Researcher: The target is large ribosomal subunit protein bL21: MVYAIVRAGGRQEKVSVGDFVTLNRVPGGAGSTIELPALLLVDGDKVTSAAADLAKVTVTAEILQDLRGPKIVIQKFKNKTGYKKRQGHRQELTKVKITGIK

The starting nanobody, numbered sequentially along its chain, is: QVQLQQSGGGLVQAGGSLRLSCAASGRTDDLMINGWFRQAPGKEREFVGGIRLRKGTTTYADSVRGRFTISRDDAKATVYLQMNSLKPEDTAVYYCATARYYYPSFEEKYFDIWGQGTQVTVSS

The two are predicted to dock like this:
């Protein structure tokens, strides 16, 4: 079974073909193909981790749709007055499907 | 967290050559592509050429094919644009750019990080 570790924004993800991954919003529409940076490749007992070897590894994904993350309420206070403010926020995200690891 | 520093521009006579440099600093291990764009006065920015950093494959706009060559020095995290047989039409501000994901096209909207720009002026 083949899988890779890729960098997806600020985190690492273990992926195999057919997996879904959520990225911070990237440009491009549904159906667009992108490649993700591979940090490790595992093919059965064979592990590829050296940078020169990983340069040959291609992890492809297809953009499926843009998403918004869960709503996060941010509370803010001022030092002098006990001021309290709440602000809603949602992350802008993009869902992709891993279509190839080669 | 990645920054691009450009150098190498200037004034050159038609038929001459220049080499532009684009040095990346910061976290560079997940950069996937570099692209070169240019903008002449009063015109829209246009693609010049690009390189897939992992495979080394290069692509050029028709207007520069055969005259411009992209190369790189991985140890210095630097990409070069060698410009030969320069024409007055090549006069522009040249920008390098990079991205952490590869798209099959080099549209400027796909690039996350941009250099500051380097003026190239070709006199007749």
């Amino acid at each position: 079974m083949v899988y890779a570790i890729v960098r997806a924004g600020g985190r690492q993800e273990k992926v195999s073909v057919g997996d879904f991954v959520t990225l911070n919003r990237v440009p491009g529409g549904a159906g667009s193909t992108i490649e993700l940076p591979a940090l490790l490749l595992v093919d059965g007992d064979k592990v590829t981790s050296a940078a020169a070897d990983l340069a040959k590894v291609t992890v492809t994904a297809e953009i499926l749709q843009d998403l918004r993350g869960p709503k996060i309420v941010i509370q803010k206070f001022k030092n002098k007055t006990g001021y309290k403010k709440r602000q809603g926020h949602r992350q802008e995200l993009t869902k992709v499907k891993i279509t190839g690891i080669k | 967290q990645v920054q691009l520093q450009q150098s190498g521009g200037g004034l050159v006579q038609a038929g001459g050559s220049l080499r532009l440099s684009c040095a990346a600093s910061g976290r560079t291990d997940d950069l996937m592509i570099n692209g070169w764009f240019r903008q002449a006065p009063g015109k829209e920015r246009e693609f010049v050429g690009g390189i897939r950093l992992r495979k080394g494959t290069t692509t050029y706009a028709d207007s520069v094919r055969g005259r411009f060559t992209i190369s790189r020095d991985d140890a210095k995290a630097t990409v070069y644009l060698q410009m030969n047989s320069l024409k007055p039409e090549d006069t522009a501000v040249y920008y390098c750019a990079t991205a952490r994901y590869y798209y099959p096209s080099f549209e400027e909207k796909y690039f996350d990080i941009w250099g500051q720009g380097t003026q190239v002026t070709v006199s007749s």

Modeller: All structures and effects on binding here are computed predictions, not laboratory measurements.

Researcher: Does changing binder tyrosine 101 to leucine weaken the interaction?

Modeller: No, the predicted interaction is essentially unaffected, so the starting design remains the template. In CDR3, Tyr101 hydrogen-bonds to the target's Gly9 backbone and lies against its Leu23, Val26, Ile34, Leu36 and Pro37. Leucine keeps only Val26 and Leu36, which may be enough hydrophobic contact. Elsewhere, binder Arg27 replaces Asp30 in packing against target Arg7.

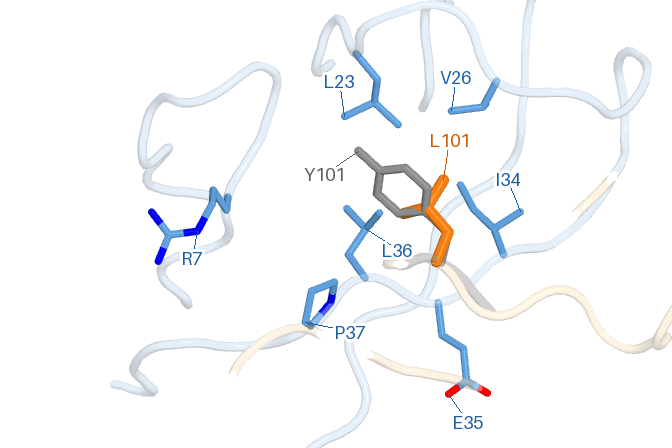
Binder tyrosine 101 (gray) to leucine (orange), with target residues including Val26 and Leu36 in blue. Dashes in these pictures mark polar contacts in a single prediction; the description keeps to bonds found in a majority of the models.

Researcher: Is arginine 52 to tyrosine, with tyrosine 101 to tryptophan, expected to enhance or reduce affinity?

Modeller: It is expected to reduce it greatly. The binder has no reliable placement. Tyrosine cannot reproduce the salt bridge from CDR2's Arg52 to target Glu35, and tryptophan may crowd the hydrophobic patch, but their effects cannot be separated.

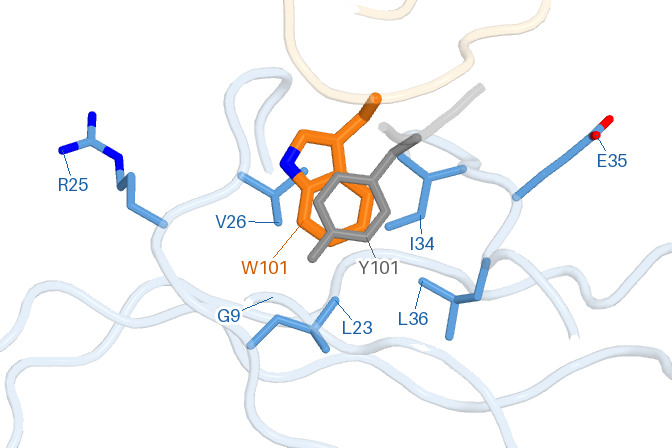
Binder tyrosine 101 to tryptophan, with target Gly9, Leu23, Val26 and Leu36.

Researcher: Should arginine 52 to lysine be avoided?

Modeller: Not necessarily; it is predicted to be neutral, and the template stays. Lysine keeps the charge but loses the bridge to target Glu35. Binder Met32 also leaves target Glu35, and binder Arg54 leaves target Pro37. New contacts from binder Pro104 and Asp112 to target Thr33 and Pro27, respectively, may compensate.

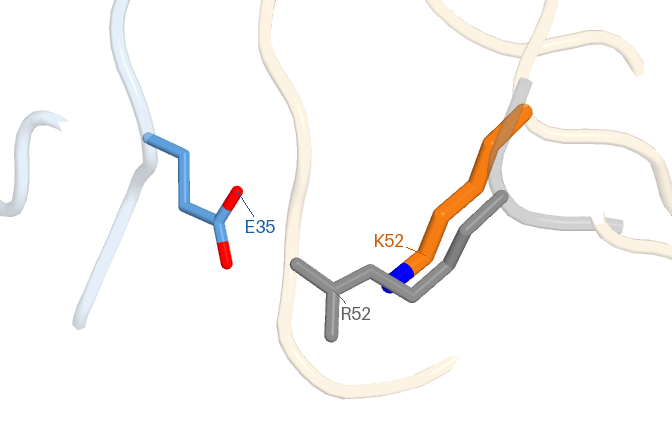
Binder arginine 52 to lysine, with target Glu35.

Researcher: How do aspartate 29 to arginine and tyrosine 101 to histidine together affect the thermodynamic favourability of binding?

Modeller: It falls sharply in the prediction, and the binding position is uncertain. Asp29, in CDR1, grazes target Arg7, so arginine could bring repulsion. Histidine may be too polar for the patch that Tyr101 covers. Either could be responsible.

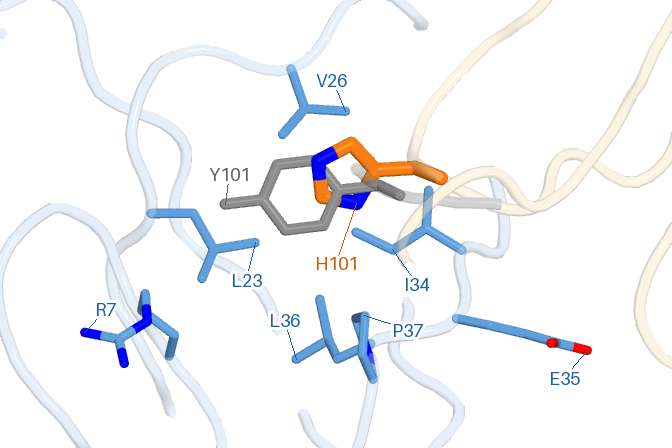
Binder tyrosine 101 to histidine, with target Leu23, Val26 and Leu36.

Researcher: Does tyrosine 110 to aspartate weaken or strengthen the association?

Modeller: It weakens the modelled association, leaving no dependable arrangement. Tyr110, in CDR3, rests on target Pro27. Aromatic rings stack well against proline, and a small, charged aspartate probably cannot replace that surface.

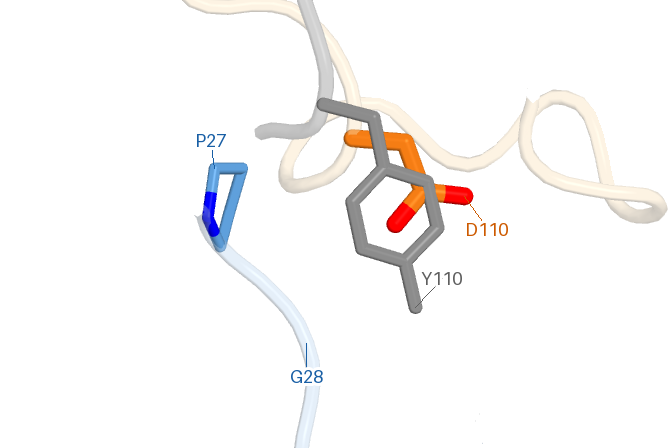
Binder tyrosine 110 to aspartate, with target Pro27 and Gly28.

Researcher: Does binding get worse or better with tyrosine 102 to tryptophan plus tyrosine 103 to asparagine?

Modeller: Worse, by prediction, with the new contacts unresolved. In CDR3, Tyr102 lies against target Glu35, and their backbones share a hydrogen bond. Tyr103 hydrogen-bonds to the target's Pro27 backbone and covers its Pro27 and Ile34. Asparagine may be too short for that, or tryptophan may disturb the backbone pairing.

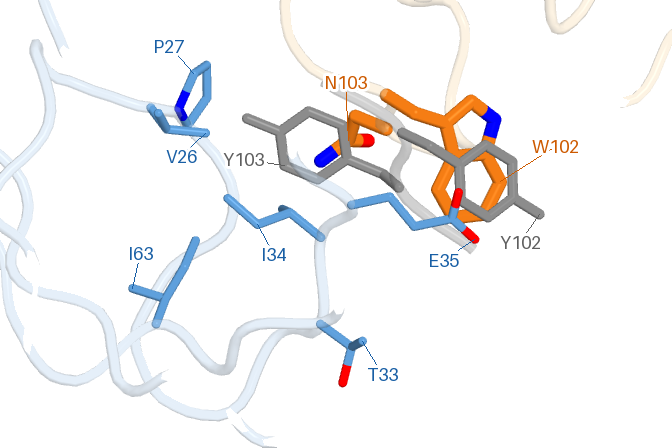
Binder tyrosine 102 to tryptophan and tyrosine 103 to asparagine, with target Pro27, Ile34 and Glu35.

Researcher: Does aspartate 29 to tyrosine weaken the interaction?

Modeller: Yes, it is predicted to, and the binder's placement becomes doubtful. Asp29 hardly meets target Arg7, but charges act at a distance, so tyrosine may forfeit a useful attraction.

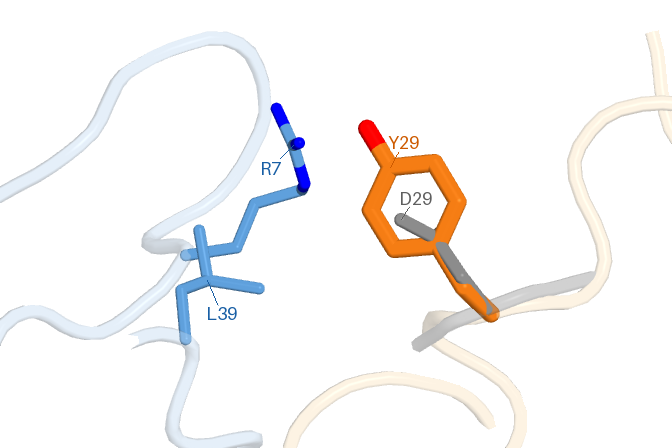
Binder aspartate 29 to tyrosine, overlaid on the template's pose, with target Arg7 and Leu39.

Researcher: Is lysine 109 to glutamate, with aspartate 112 to alanine, expected to enhance or reduce affinity?

Modeller: It is expected to enhance it, and this design becomes the template. Both positions are in CDR3: 109 only brushes target Pro27 before and after, while 112 has no lasting target contact in either form. Binder Arg27 gains packing against target Arg7, but that neither clearly explains the gain nor singles out a substitution.

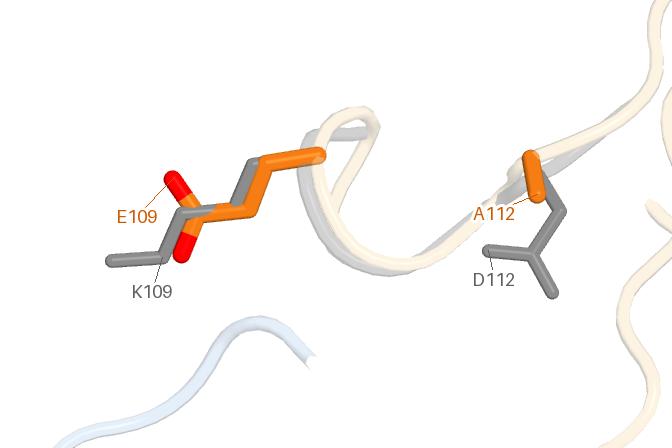
Binder lysine 109 to glutamate and aspartate 112 to alanine.

Researcher: Should proline 104 to isoleucine, combined with glutamate 109 to tyrosine, be avoided?

Modeller: Yes, predicted binding drops steeply. Tyr109 gains packing against target Pro27, while CDR3 position 104 still only skims target Thr33, so the contacts do not explain the drop. Losing proline's rigidity or glutamate's charge might matter.

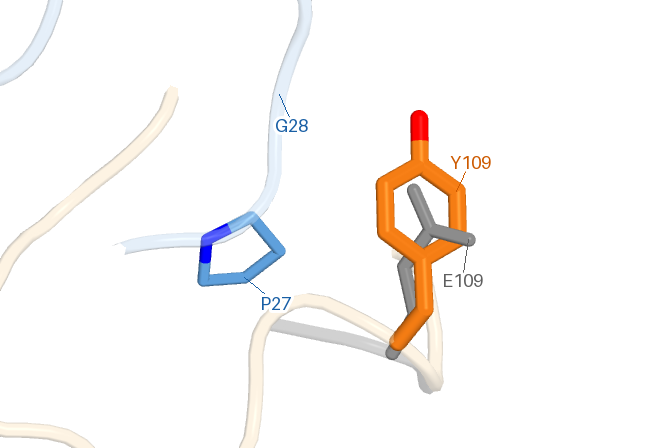
Binder glutamate 109 to tyrosine, with target Pro27 and Gly28.

Researcher: How does tyrosine 101 to arginine affect the favourability of binding?

Modeller: The computed favourability goes far down, with no trustworthy pose. The template's Tyr101 sits against target Leu23, Val26, Leu36 and Pro37. Since leucine is tolerated in the starting design, the likely problem is burying a charge among these nonpolar side chains.

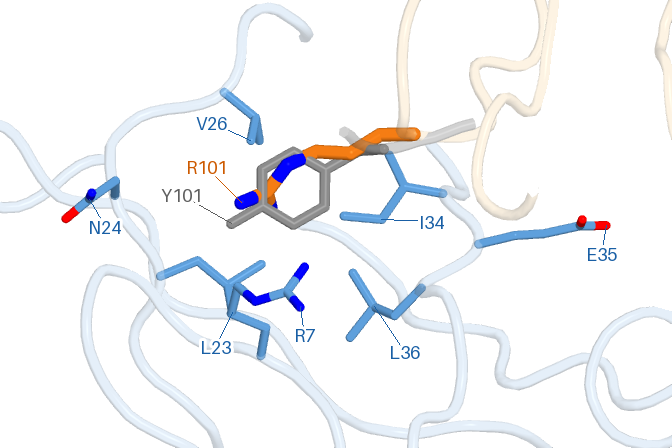
Binder tyrosine 101 to arginine, with target Leu23, Val26 and Leu36.

Researcher: Does arginine 52 to serine, with arginine 54 to glutamine, weaken or strengthen the association?

Modeller: It greatly weakens the predicted association and leaves the geometry unclear. Serine cannot form the salt bridge to target Glu35. Arg54, also in CDR2, lies along target Pro37 and Ala55 and hydrogen-bonds to the target's Ala38 backbone, a reach glutamine may lack. Either loss could dominate.

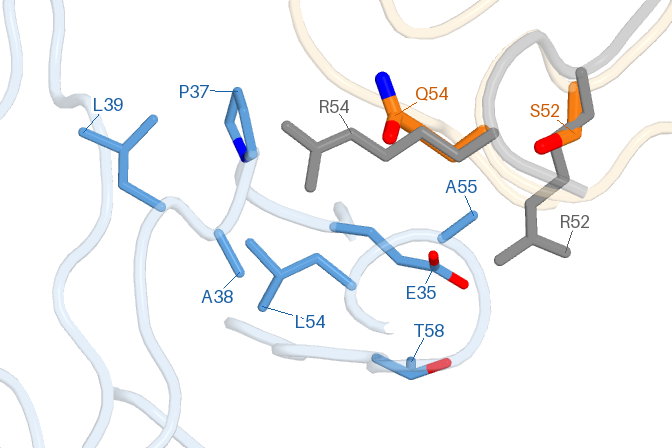
Binder arginine 52 to serine and arginine 54 to glutamine, with target Glu35, Pro37, Ala38 and Ala55.

Researcher: Does binding get worse or better with arginine 54 to leucine and tyrosine 110 to serine?

Modeller: Much worse, the prediction says, with no settled placement. Leucine's side chain cannot donate Arg54's hydrogen bond to target Ala38, and serine offers target Pro27 no ring. Both plausibly contribute.

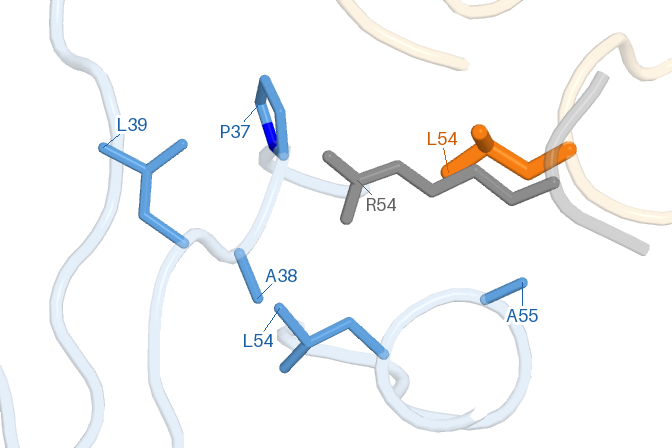
Binder arginine 54 to leucine, with target Pro37, Ala38 and Ala55.

Researcher: Does arginine 54 to proline, with tyrosine 103 to phenylalanine, weaken the interaction?

Modeller: Yes, severely as modelled, and the new contacts are uncertain. Both substitutions remove groups able to hydrogen-bond to the target backbone, at Ala38 and Pro27 respectively. Proline may also distort CDR2, so this does not show whether phenylalanine alone is tolerated.

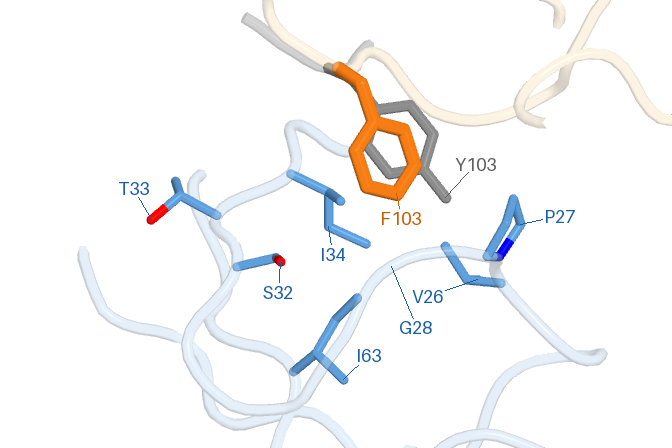
Binder tyrosine 103 to phenylalanine, with target Pro27 and Ile34.

Researcher: Is aspartate 29 to lysine expected to enhance or reduce affinity?

Modeller: It is expected to reduce it. Aspartate's marginal contact with target Arg7 gives way to no stable contact. Tyrosine also fares worse here, which suggests that the negative charge is useful, or that aspartate helps shape CDR1.

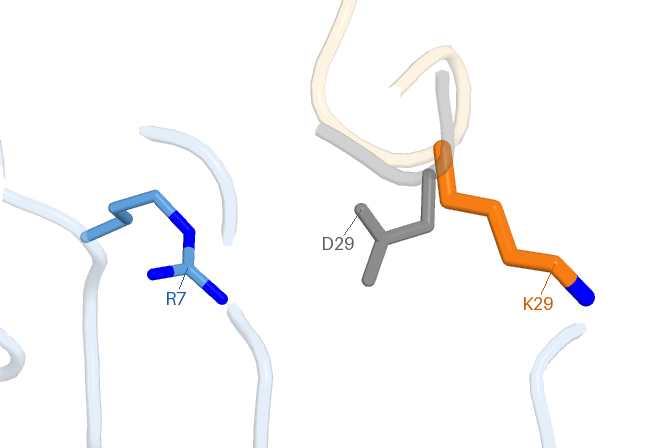
Binder aspartate 29 to lysine, with target Arg7.

Researcher: Should asparagine 34 to leucine, together with glutamate 107 to arginine, be avoided?

Modeller: No, the pair boosts predicted binding, and both enter the template. Neither binder position, 34 in CDR1 or 107 in CDR3, holds a consistent target contact before or after. The benefit may be indirect, and it cannot be assigned to either substitution.

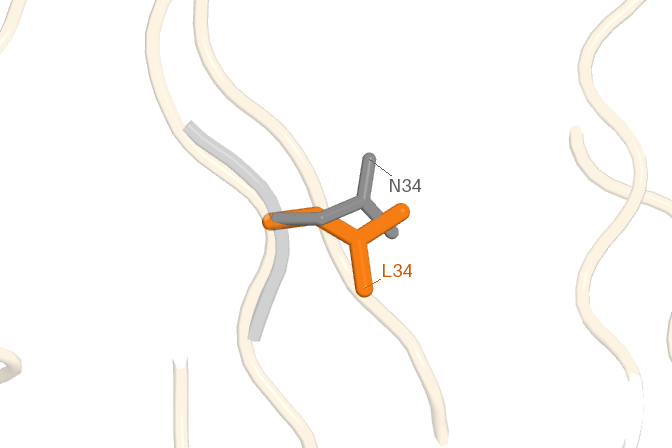
Binder asparagine 34 to leucine.

Researcher: How does arginine 100 to proline affect the favourability of binding?

Modeller: It goes down in the prediction. Either residue at this CDR3 position only grazes target Pro37, but binder Asp30 loses its packing against that same proline. Restricting the backbone beside binder Tyr101 may shift the neighbouring loops.

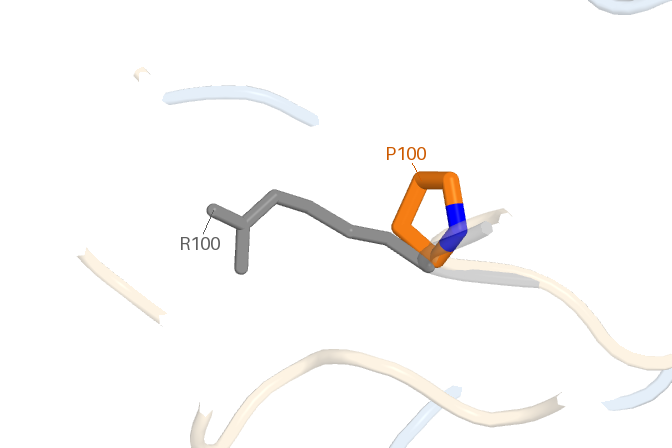
Binder arginine 100 to proline.

Researcher: Does isoleucine 33 to valine weaken or strengthen the association?

Modeller: It strengthens the modelled association, and this design becomes the template. Neither side chain at this CDR1 position steadily touches the target, so contacts give no explanation. The slightly smaller valine might help the loop settle.

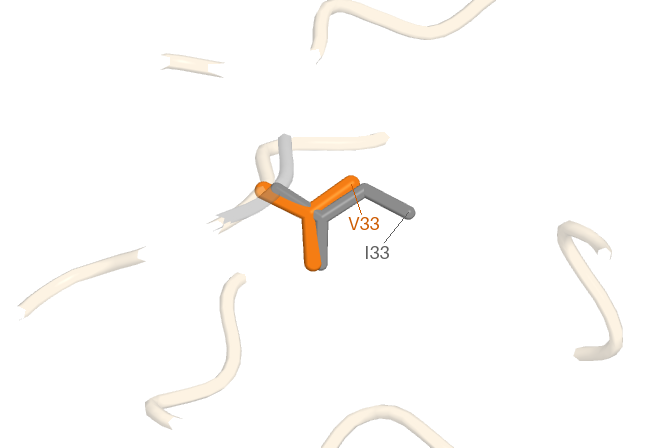
Binder isoleucine 33 to valine.

Researcher: Which design is best overall?

Modeller: This latest template, which has a confidently modelled interface and is predicted to bind far better than the start. It carries isoleucine 33 to valine, asparagine 34 to leucine, glutamate 107 to arginine, lysine 109 to glutamate and aspartate 112 to alanine.

Its sequence is: QVQLQQSGGGLVQAGGSLRLSCAASGRTDDLMVLGWFRQAPGKEREFVGGIRLRKGTTTYADSVRGRFTISRDDAKATVYLQMNSLKPEDTAVYYCATARYYYPSFREEYFAIWGQGTQVTVSS

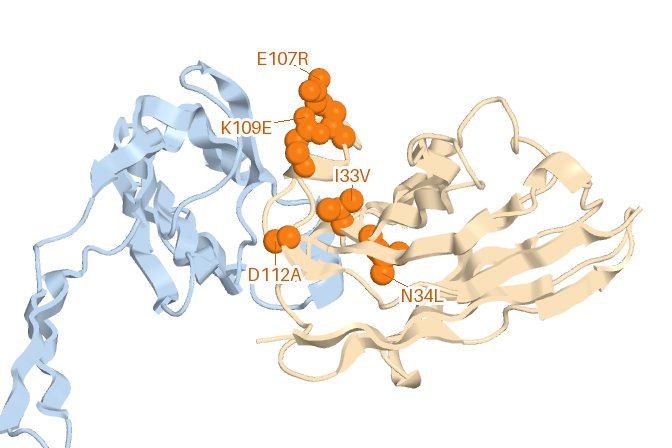
The whole final complex, with the target pale blue, the binder pale orange and side chains that differ from the start as orange spheres.

Researcher: What does this target want from a binder?

Modeller: The predictions favour an uncharged, largely hydrophobic side chain at binder position 101, tyrosine or leucine, against the target patch around Val26 and Leu36. They favour keeping binder Tyr103 and Tyr110 against target Pro27, and binder Tyr102 paired with the backbone of target Glu35.

Around this core, the favoured design pairs binder Asp30 with target Arg7, with binder Asp29 nearby, and binder Arg52 with target Glu35, although lysine is tolerated at 52. Binder Met32 covers target Glu35 to Pro37, while the long hydrogen-bond donors Arg54 and Lys55 reach the target's Ala38 backbone and Thr58. Support for binder positions 54, 102 and 103 comes from paired substitutions, and for 30, 32 and 55 from contacts alone.

The predictions disfavour arginine at 101, aspartate at 110, lysine or tyrosine at 29, proline at 100, and isoleucine at 104 combined with tyrosine at 109. They favour preserving the contacting side chains and seeking gains at loop positions with little direct contact, as with binder Val33, Leu34 with Arg107, and Glu109 with Ala112.